The target is a cytoplasmic protein from Lactobacillales.

Target sequence: MNNNDIIIRLRYALDIQNTDMIKIFHLGGIEIDEAQLHELLTKQEEGDKRDKKITTHDLEAFMNGLIISQRGEKIGPDLKPIQPTFDINKEDDINNVIMKKLKIAMSYTSDDYMSFLESAGISISKNELSAVLRRPDHRNYKPAGDRYLRNILKGMVIEYRPNDVKKTAKK

Starting minibinder: MRFYYAYEDVDDEEEQQAYFYYQLGRPANPEERRLFDRYQYLVENGADERLARRIRRYLQRRVIRRRFRRNFRQ

Backbone model:
């Protein structure tokens, strides 16, 4: 799953307007305009590099902006905002960190994630989900494949947008 | 001090659930209040899990939209 595919799927699942997408990027420290966003929201061609349309850093910046947009900024001891961290160190960590930050941003519980996965037809134990949601430096950390993140996003669409799912199935 | 660190400190399952109830416990109108009270009843009694989930998703979506409006004012 390409980096921009995650953005496209999140925008659809949460029904985020384009003007709000730009504001989320800005909150995460990334300036983009409508033309840049339009290009970002266009699917990548088959065989292109994962990060062709958006870097891993800027993808994580978007997730940080989503956290701030939903939970507000944290104020530190110096009375200044504390920014969310950048935790992706290698390609195998991308899905884990995105799943973790999405859970934080939306205030999802593990039961919410289990429900999304079940709606998408994925069976997973709570222990396995816990291992995927841990920090990469935890001894019981398990790298997440595209299967988990893809199907959480699919389950979100199913549970938030049931009328759209019915339209597709009618064909 | 360490309690100000990073959004990773908000991954506690109890904190996430408390945050959810705090947000949903402030309904914007009488319909949301009725749905929230119904949701609480269903959860507390372990009844009609499908309906409880539908109400939760509806209320979550409305809270998400209000949070965008509130936090984009800066």
């Amino acid at each position: 799953m390409n980096n921009n595919d995650i953005i496209i799927r999140l925008r659809y699942a949460l029904d985020i307007q384009n003007t709000d997408m730009i504001k989320i990027f800005h909150l995460g420290g990334i300036e983009i305009d409508e033309a840049q966003l339009h290009e970002l929201l266009t699917k990548q061609e088959e065989g292109d590099k994962r990060d062709k349309k958006i870097t891993t850093h800027d993808l994580e910046a978007f997730m940080n902006g989503l956290i701030i947009s939903q939970r507000g900024e944290k104020i530190g001891p110096d009375l200044k905002p504390i920014q969310p961290t950048f935790d992706i160190n290698k390609e195998d960590d991308i899905n884990n960190v995105i799943m973790k930050k999405l859970k934080i941003a939306m205030s999802y519980t593990s039961d919410d994630y289990m429900s999304f996965l079940e709606s998408a037809g994925i069976s997973i134990s709570k222990n396995e989900l816990s291992a995927v949601l841990r920090r990469p430096d935890h001894r019981n950390y398990k790298p997440a494949g595209d299967r988990y993140l893809r199907n959480i996003l699919k389950g979100m669409v199913i549970e938030y947008r049931p009328n759209d799912v019915k339209k597709t199935a009618k064909k | 001090m360490r309690f100000y660190y990073a959004y990773e400190d908000v991954d506690d399952e109890e904190e996430q659930q408390a945050y959810f109830y705090y947000q949903l416990g402030r309904p914007a109108n009488p319909e949301e209040r009725r749905l929230f009270d119904r949701y609480q009843y269903l959860v507390e009694n372990g009844a009609d899990e499908r309906l409880a989930r539908r109400i939760r998703r509806y209320l979550q979506r409305r809270v998400i939209r209000r949070r965008f409006r509130r936090n984009f004012r800066q």

All structures and binding effects described here are computed rather than measured.

## Mutant 1

Should the binder substitutions Arg53→Glu and Asn71→Lys be expected to improve binding? No, predicted binding falls far below that of the template (the best design so far, here the starting one).

In the template, Arg53 hydrogen-bonds to target Ser115, and Asn71 to the backbone of target Ser69. The mutant cannot be placed reliably on the target, so contacts cannot show which substitution is responsible.

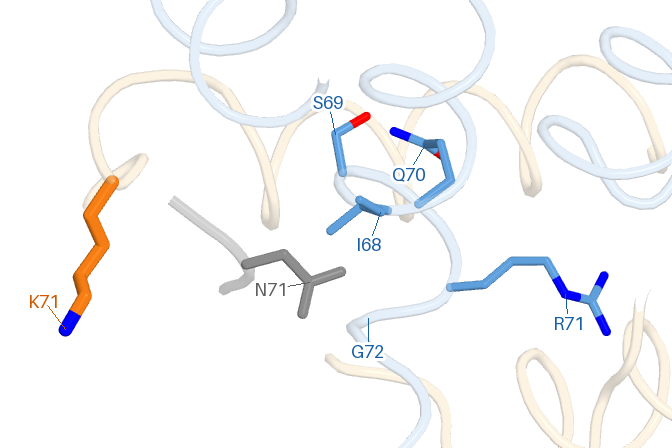
Asn71→Lys overlaid on the earlier pose near target Ser69 and Gln70, with the old side chain gray, the new one orange and target residues blue. Each close-up shows one of several predicted models, with close polar atoms joined by dashes; a bond that most other predictions lack is treated as absent in the text.

## Mutant 2

How does predicted binding shift, if at all, with Tyr7→Pro and Tyr19→Met? It hardly shifts, and the template stays.

Proline gives up tyrosine's contact with target Ile67 and its hydrogen bond to the target's Gly72 backbone, which suggests these are dispensable. Methionine takes over Tyr19's contacts with target Arg71 and Ser107.

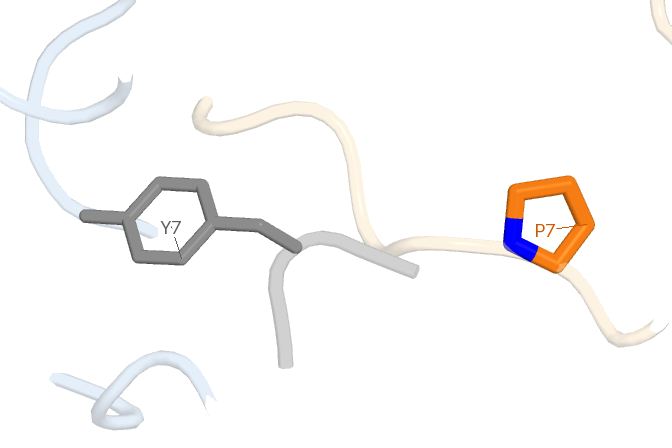
Tyr7→Pro, with the old binder overlaid on the new pose and no target residue close enough to draw.

## Mutant 3

What is the expected affinity change for Glu13→Asp with Gln16→Asn? An increase, making this mutant the template.

Both side chains in the binder's first helix shorten by one carbon. Asp13 retains the salt bridge to target Lys103 and the hydrogen bonds to target Ser110. Asn16 still bonds to target Arg71 and the Tyr108 backbone, though no longer to the Lys103 backbone. Shorter side chains may lose less freedom in making similar bonds, but neither substitution is tested alone.

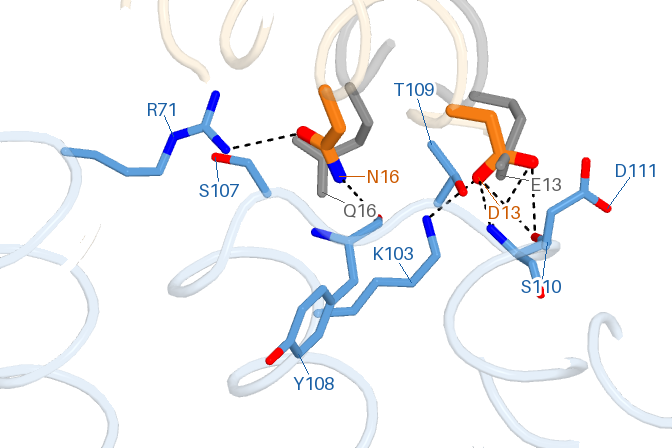
Glu13→Asp and Gln16→Asn beside target Arg71, Lys103, Tyr108 and Ser110.

## Mutant 4

Can Arg53→Leu with Arg65→Ala be regarded as beneficial? No, the pair is predicted to be inconsequential and is not kept.

Leucine loses Arg53's hydrogen bond to target Ser115 and salt bridge to target Glu159, while alanine loses Arg65's bonds to target Asp15. Neither arginine seems essential. Merely removing Arg53 is therefore unlikely to explain mutant 1.

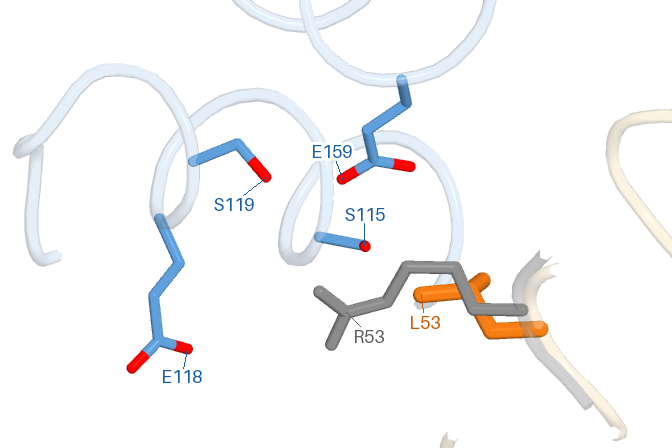
Arg53→Leu near target Ser115 and Glu159.

## Mutant 5

Might Arg53→Glu with Phe72→Arg be expected to bind more poorly? Yes, far poorer binding is predicted.

Glu53 brings a negative charge close to target Asp112, and binder Arg57 loses its salt bridge to that residue. Arg72 abandons phenylalanine's site around target Lys23, Ile24 and Leu27. Since leucine is tolerated at 53 and both glutamate mutants fare badly, repulsion is a plausible cause, although each carries a second substitution.

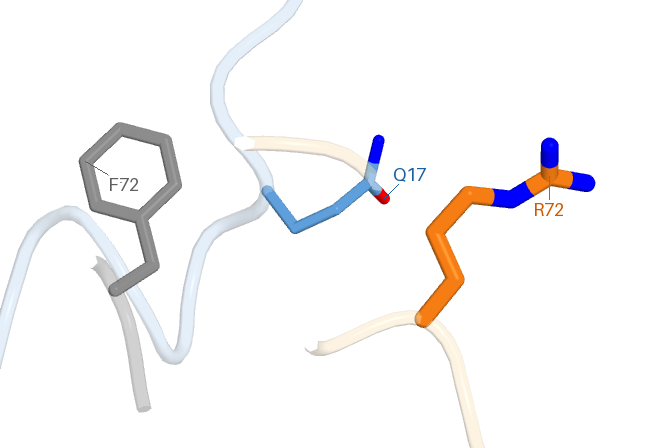
Phe72→Arg near target Gln17, with the old binder overlaid on the new pose.

## Mutant 6

Is Asn71→Pro bad news for binding? No, the prediction is neutral, and the template stands.

Proline loses asparagine's hydrogen bond to the target's Ser69 backbone, but binder Arg67 picks up bonds to the target backbone at Ser69 and Gln70, perhaps compensating.

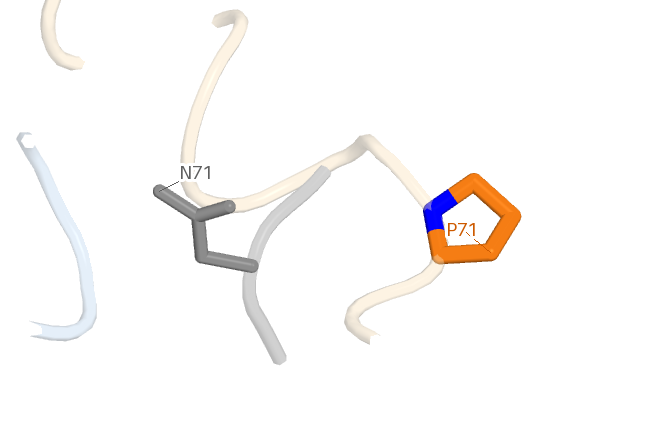
Asn71→Pro, with the old binder overlaid on the new pose and no target residue within drawing range.

## Mutant 7

Should Ile64→Phe be considered a gain-of-binding substitution? Yes, it gains predicted binding and joins the template.

Isoleucine, in the binder's third helix, rests against target Met106 and makes a backbone hydrogen bond to target Gln70. Phenylalanine loses that bond, stays against both residues and also reaches target Leu14, Ile16 and Leu66. The larger ring probably fills this hydrophobic pocket more completely.

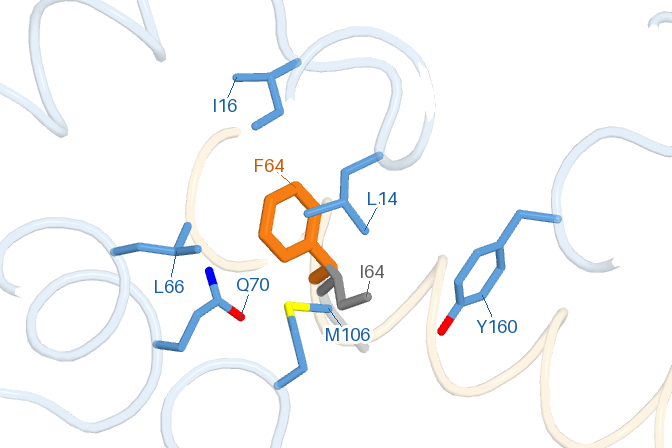
Ile64→Phe among target Leu14, Ile16, Leu66, Gln70 and Met106.

## Mutant 8

Which way does modelled binding move with Tyr19→Met and Val63→Met? It moves downward, so neither is kept.

Tyr19 now lies against target Arg71 and bonds to its backbone, whereas Met19 touches target Ser107 instead. Val63 only grazes target Gln70, and Met63 finds no lasting partner. Met19 was tolerated in mutant 2, so the cost may come from Met63 or from the changed template.

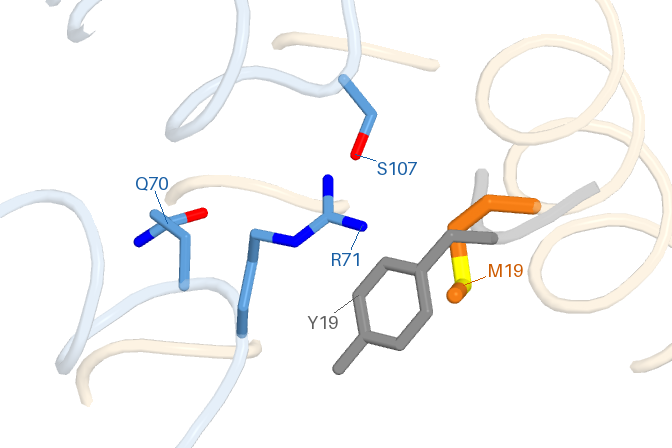
Tyr19→Met near target Gln70, Arg71 and Ser107.

## Mutant 9

What affinity change is expected for Arg61→Tyr? A decrease.

Tyrosine settles against target Leu14 and Tyr160 and removes a like-charge encounter with target Arg161. However, the salt bridge to target Asp15 disappears, as does binder Arg65's. Mutant 4 tolerated losing Arg65, so Arg61 appears to be the more important partner for this aspartate.

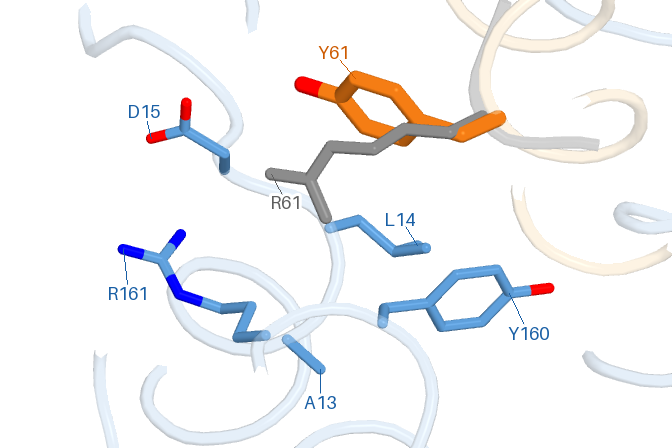
Arg61→Tyr near target Leu14, Asp15, Tyr160 and Arg161.

## Mutant 10

Is Phe3→Tyr likely to help the binder engage its target? No, it makes little predicted difference, and Phe3 stays.

Phenylalanine, in the binder's opening loop, leans on target Arg71 and Lys74, while tyrosine only brushes Lys74. These contacts seem to contribute little.

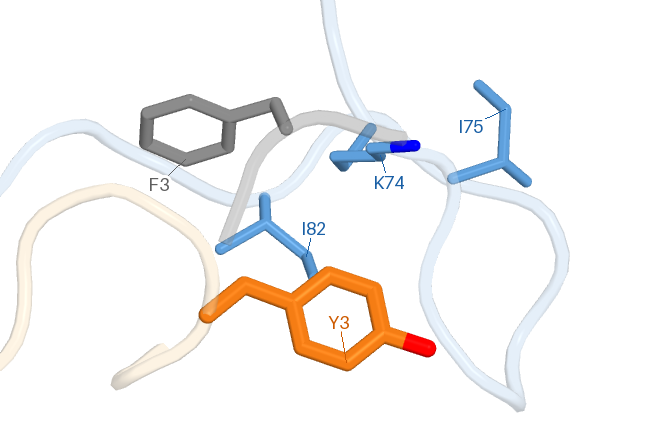
Phe3→Tyr near target Lys74, with the old binder overlaid on the new pose.

## Mutant 11

Might Tyr7→Pro alone weaken binding? No, modelled binding is similar, and the template is unchanged.

Tyr7 now sits against target Asp87, Val97, Arg134 and Arg135, and proline keeps none of these contacts. As in mutant 2, a ring that touches the target proves expendable.

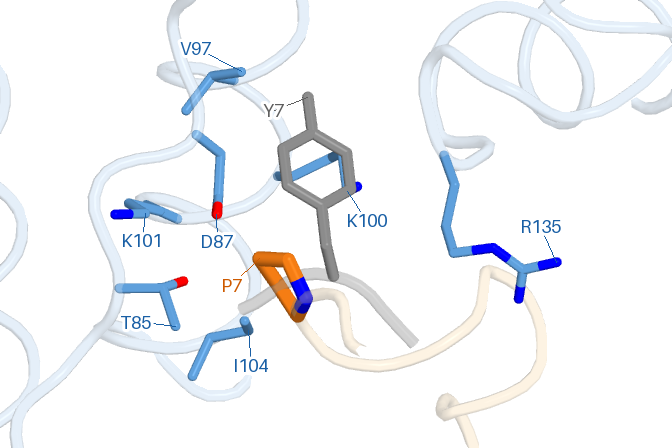
Tyr7→Pro near target Asp87, Val97 and Arg135.

## Mutant 12

Does Gln60→Leu spell trouble for binding? Yes, predicted binding suffers.

Glutamine, in the third helix, lies against target Tyr108 and Tyr160 and hydrogen-bonds to target Asp112 and Tyr160. Leucine is similar in size but cannot make those bonds, and it touches target Ser107 instead. Despite its aromatic neighbors, the site appears to need a polar tip.

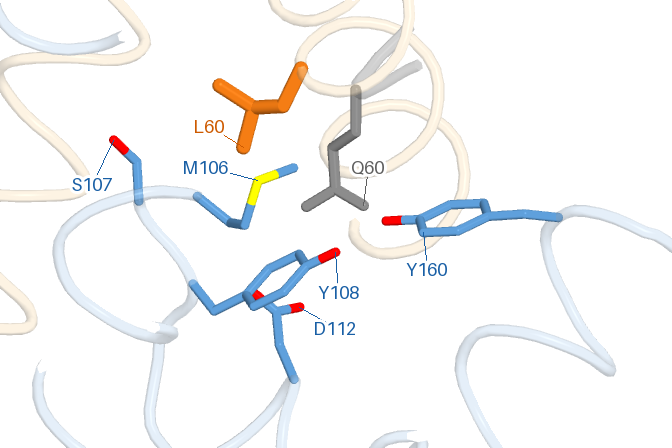
Gln60→Leu near target Ser107, Tyr108, Asp112 and Tyr160.

## Mutant 13

Does Tyr7→Pro with Val10→Pro count as a gain in binding? No, the mutant loses predicted binding.

Pro7 again gives up tyrosine's site. Pro10 actually engages more than valine did, resting on target Lys100 and making a backbone hydrogen bond to target Lys103, so these contacts do not explain the loss. Because Pro7 alone is neutral, the added proline may constrain the loop unfavorably.

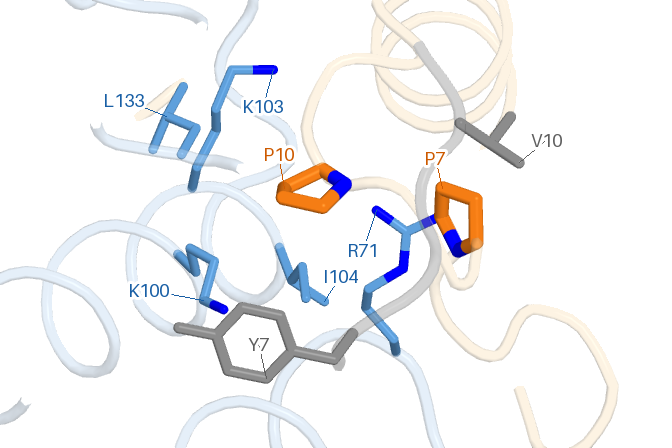
Tyr7→Pro and Val10→Pro near target Lys100, Lys103 and Ile104, with the old binder overlaid on the new pose.

## Mutant 14

How does computed binding shift with Asp13→Asn and Glu15→Leu? It shifts downward.

Asn13 preserves the hydrogen bonds to target Ser110, but the salt bridge to target Lys103 becomes an ordinary hydrogen bond. Leu15 loses glutamate's salt bridge to target Arg71. These basic residues probably favor acidic partners, though the cost cannot be divided between the substitutions.

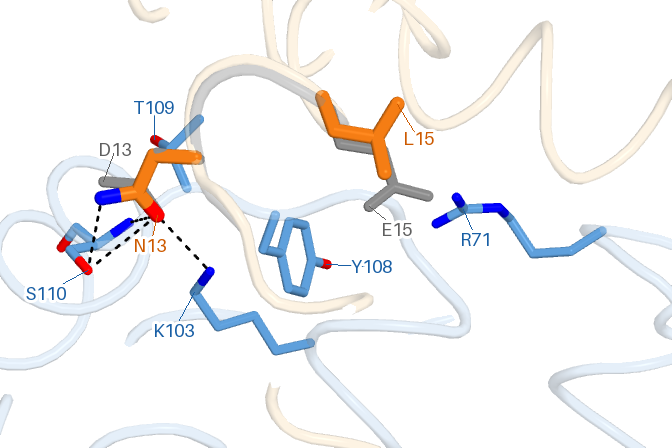
Asp13→Asn and Glu15→Leu near target Arg71, Lys103 and Ser110.

## Mutant 15

What is the expected effect on affinity of Tyr7→Phe with Asn16→Gly? A large decrease.

Phe7 occupies much the same site as tyrosine. Gly16 loses asparagine's hydrogen bonds to target Arg71 and the Tyr108 backbone, and glycine also tends to destabilize helices. With position 7 tolerating even proline, Gly16 is the likelier cause.

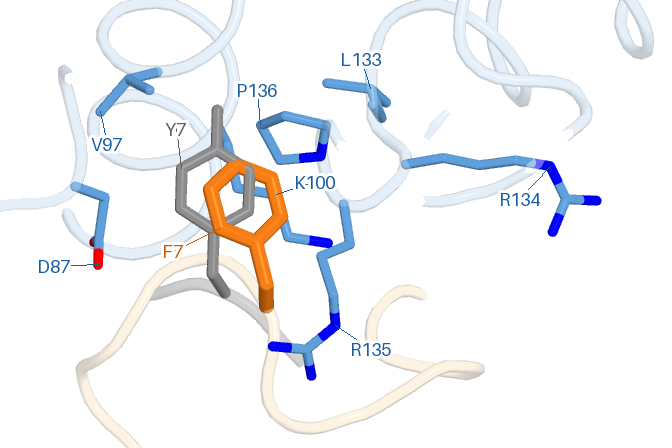
Tyr7→Phe among target Asp87, Val97, Lys100, Arg134 and Arg135.

## Mutant 16

Can Tyr7→Asp with Phe68→His be regarded as helpful? No, the pair is predicted to be detrimental.

Asp7 makes no lasting contact. Phe68 spans target Asp20, Ile24 and Ser69, whereas the smaller, more polar histidine retains only Ile24. Poorer nonpolar coverage may explain the loss, but an effect of the new charge at 7 cannot be excluded.

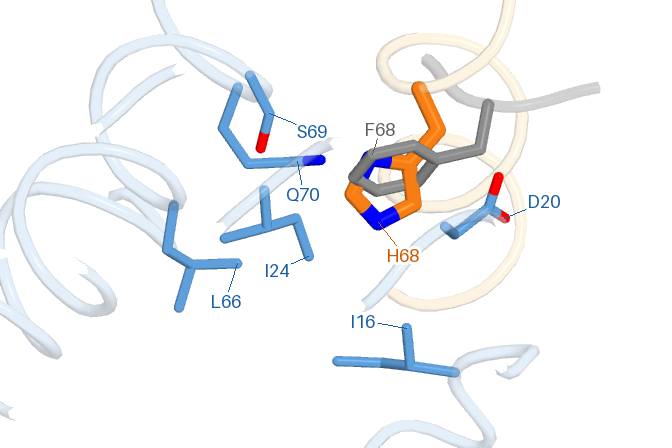
Phe68→His near target Asp20, Ile24 and Ser69.

## Mutant 17

Might Arg57→Gln bind the target less well? Yes, much weaker binding is expected.

Arginine forms salt bridges with target Asp112 and Glu159, hydrogen-bonds to target Ser115 and lies against target Phe116 and Tyr160. Glutamine, shorter and uncharged, merely touches Glu159 and Tyr160. This acidic patch seems to need arginine's charge and reach.

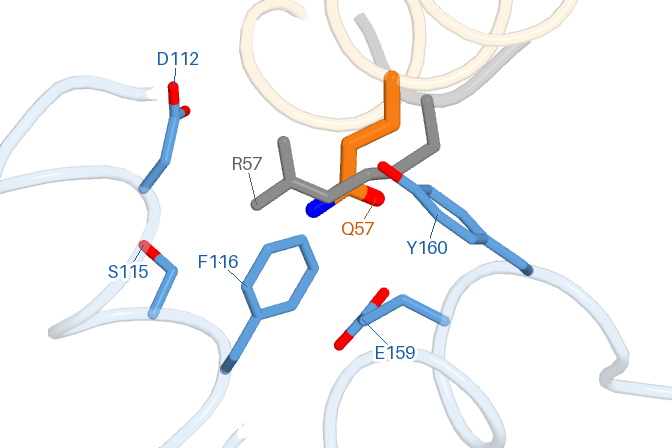
Arg57→Gln among target Asp112, Ser115, Phe116, Glu159 and Tyr160.

## Mutant 18

Is Asp11→Gly bad news for the binder? No, predicted binding is about the same, and the template stays.

Asp11 has no stable partner. Glycine adds a backbone hydrogen bond to target Lys103, while binder Asp9 loses its hold on target His138. These changes may cancel, or both may matter little.

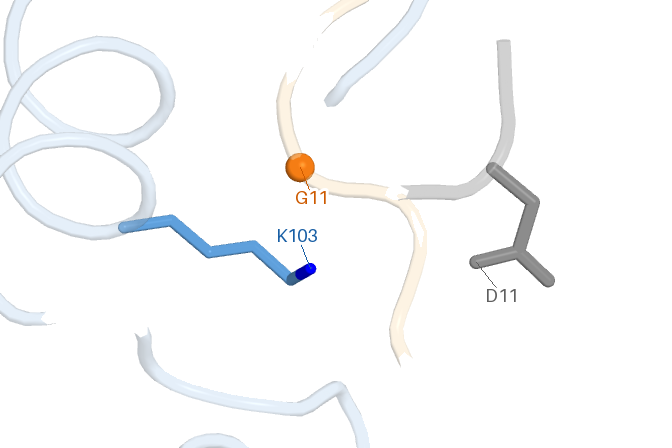
Asp11→Gly near target Lys103, with the old binder overlaid on the new pose.

## What the predictions favor

The best design overall is mutant 7, which carries Glu13→Asp, Gln16→Asn and Ile64→Phe. It has a confidently modelled interface and is predicted to bind better than the starting design.

Final sequence: MRFYYAYEDVDDDEENQAYFYYQLGRPANPEERRLFDRYQYLVENGADERLARRIRRYLQRRVFRRRFRRNFRQ

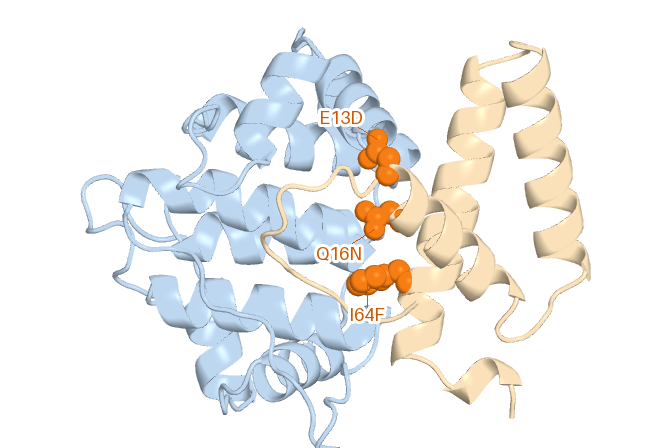
The final complex, with the target pale blue, the binder pale orange and side chains that differ from the start as orange spheres.

On the binder's third helix, the predictions favor arginine at 57 for target Asp112 and Glu159, glutamine at 60 for hydrogen bonds to target Asp112 and Tyr160, and arginine at 61 for target Asp15. They favor phenylalanine at 64 for the target's hydrophobic pocket, and probably at 68 too.

On the first helix, the evidence comes from paired substitutions. It points to acidic residues at 13 and 15, facing target Lys103 and Arg71, and a short hydrogen-bonding side chain at 16. Binder positions 3, 7, 11, 53, 65 and 71 each tolerate at least some change.

The clearest thing to avoid is removing the charge at 57 or 61, or the polar tip at 60. Negative charge at 53, glycine at 16 and prolines at both 7 and 10 also accompany weaker predicted binding.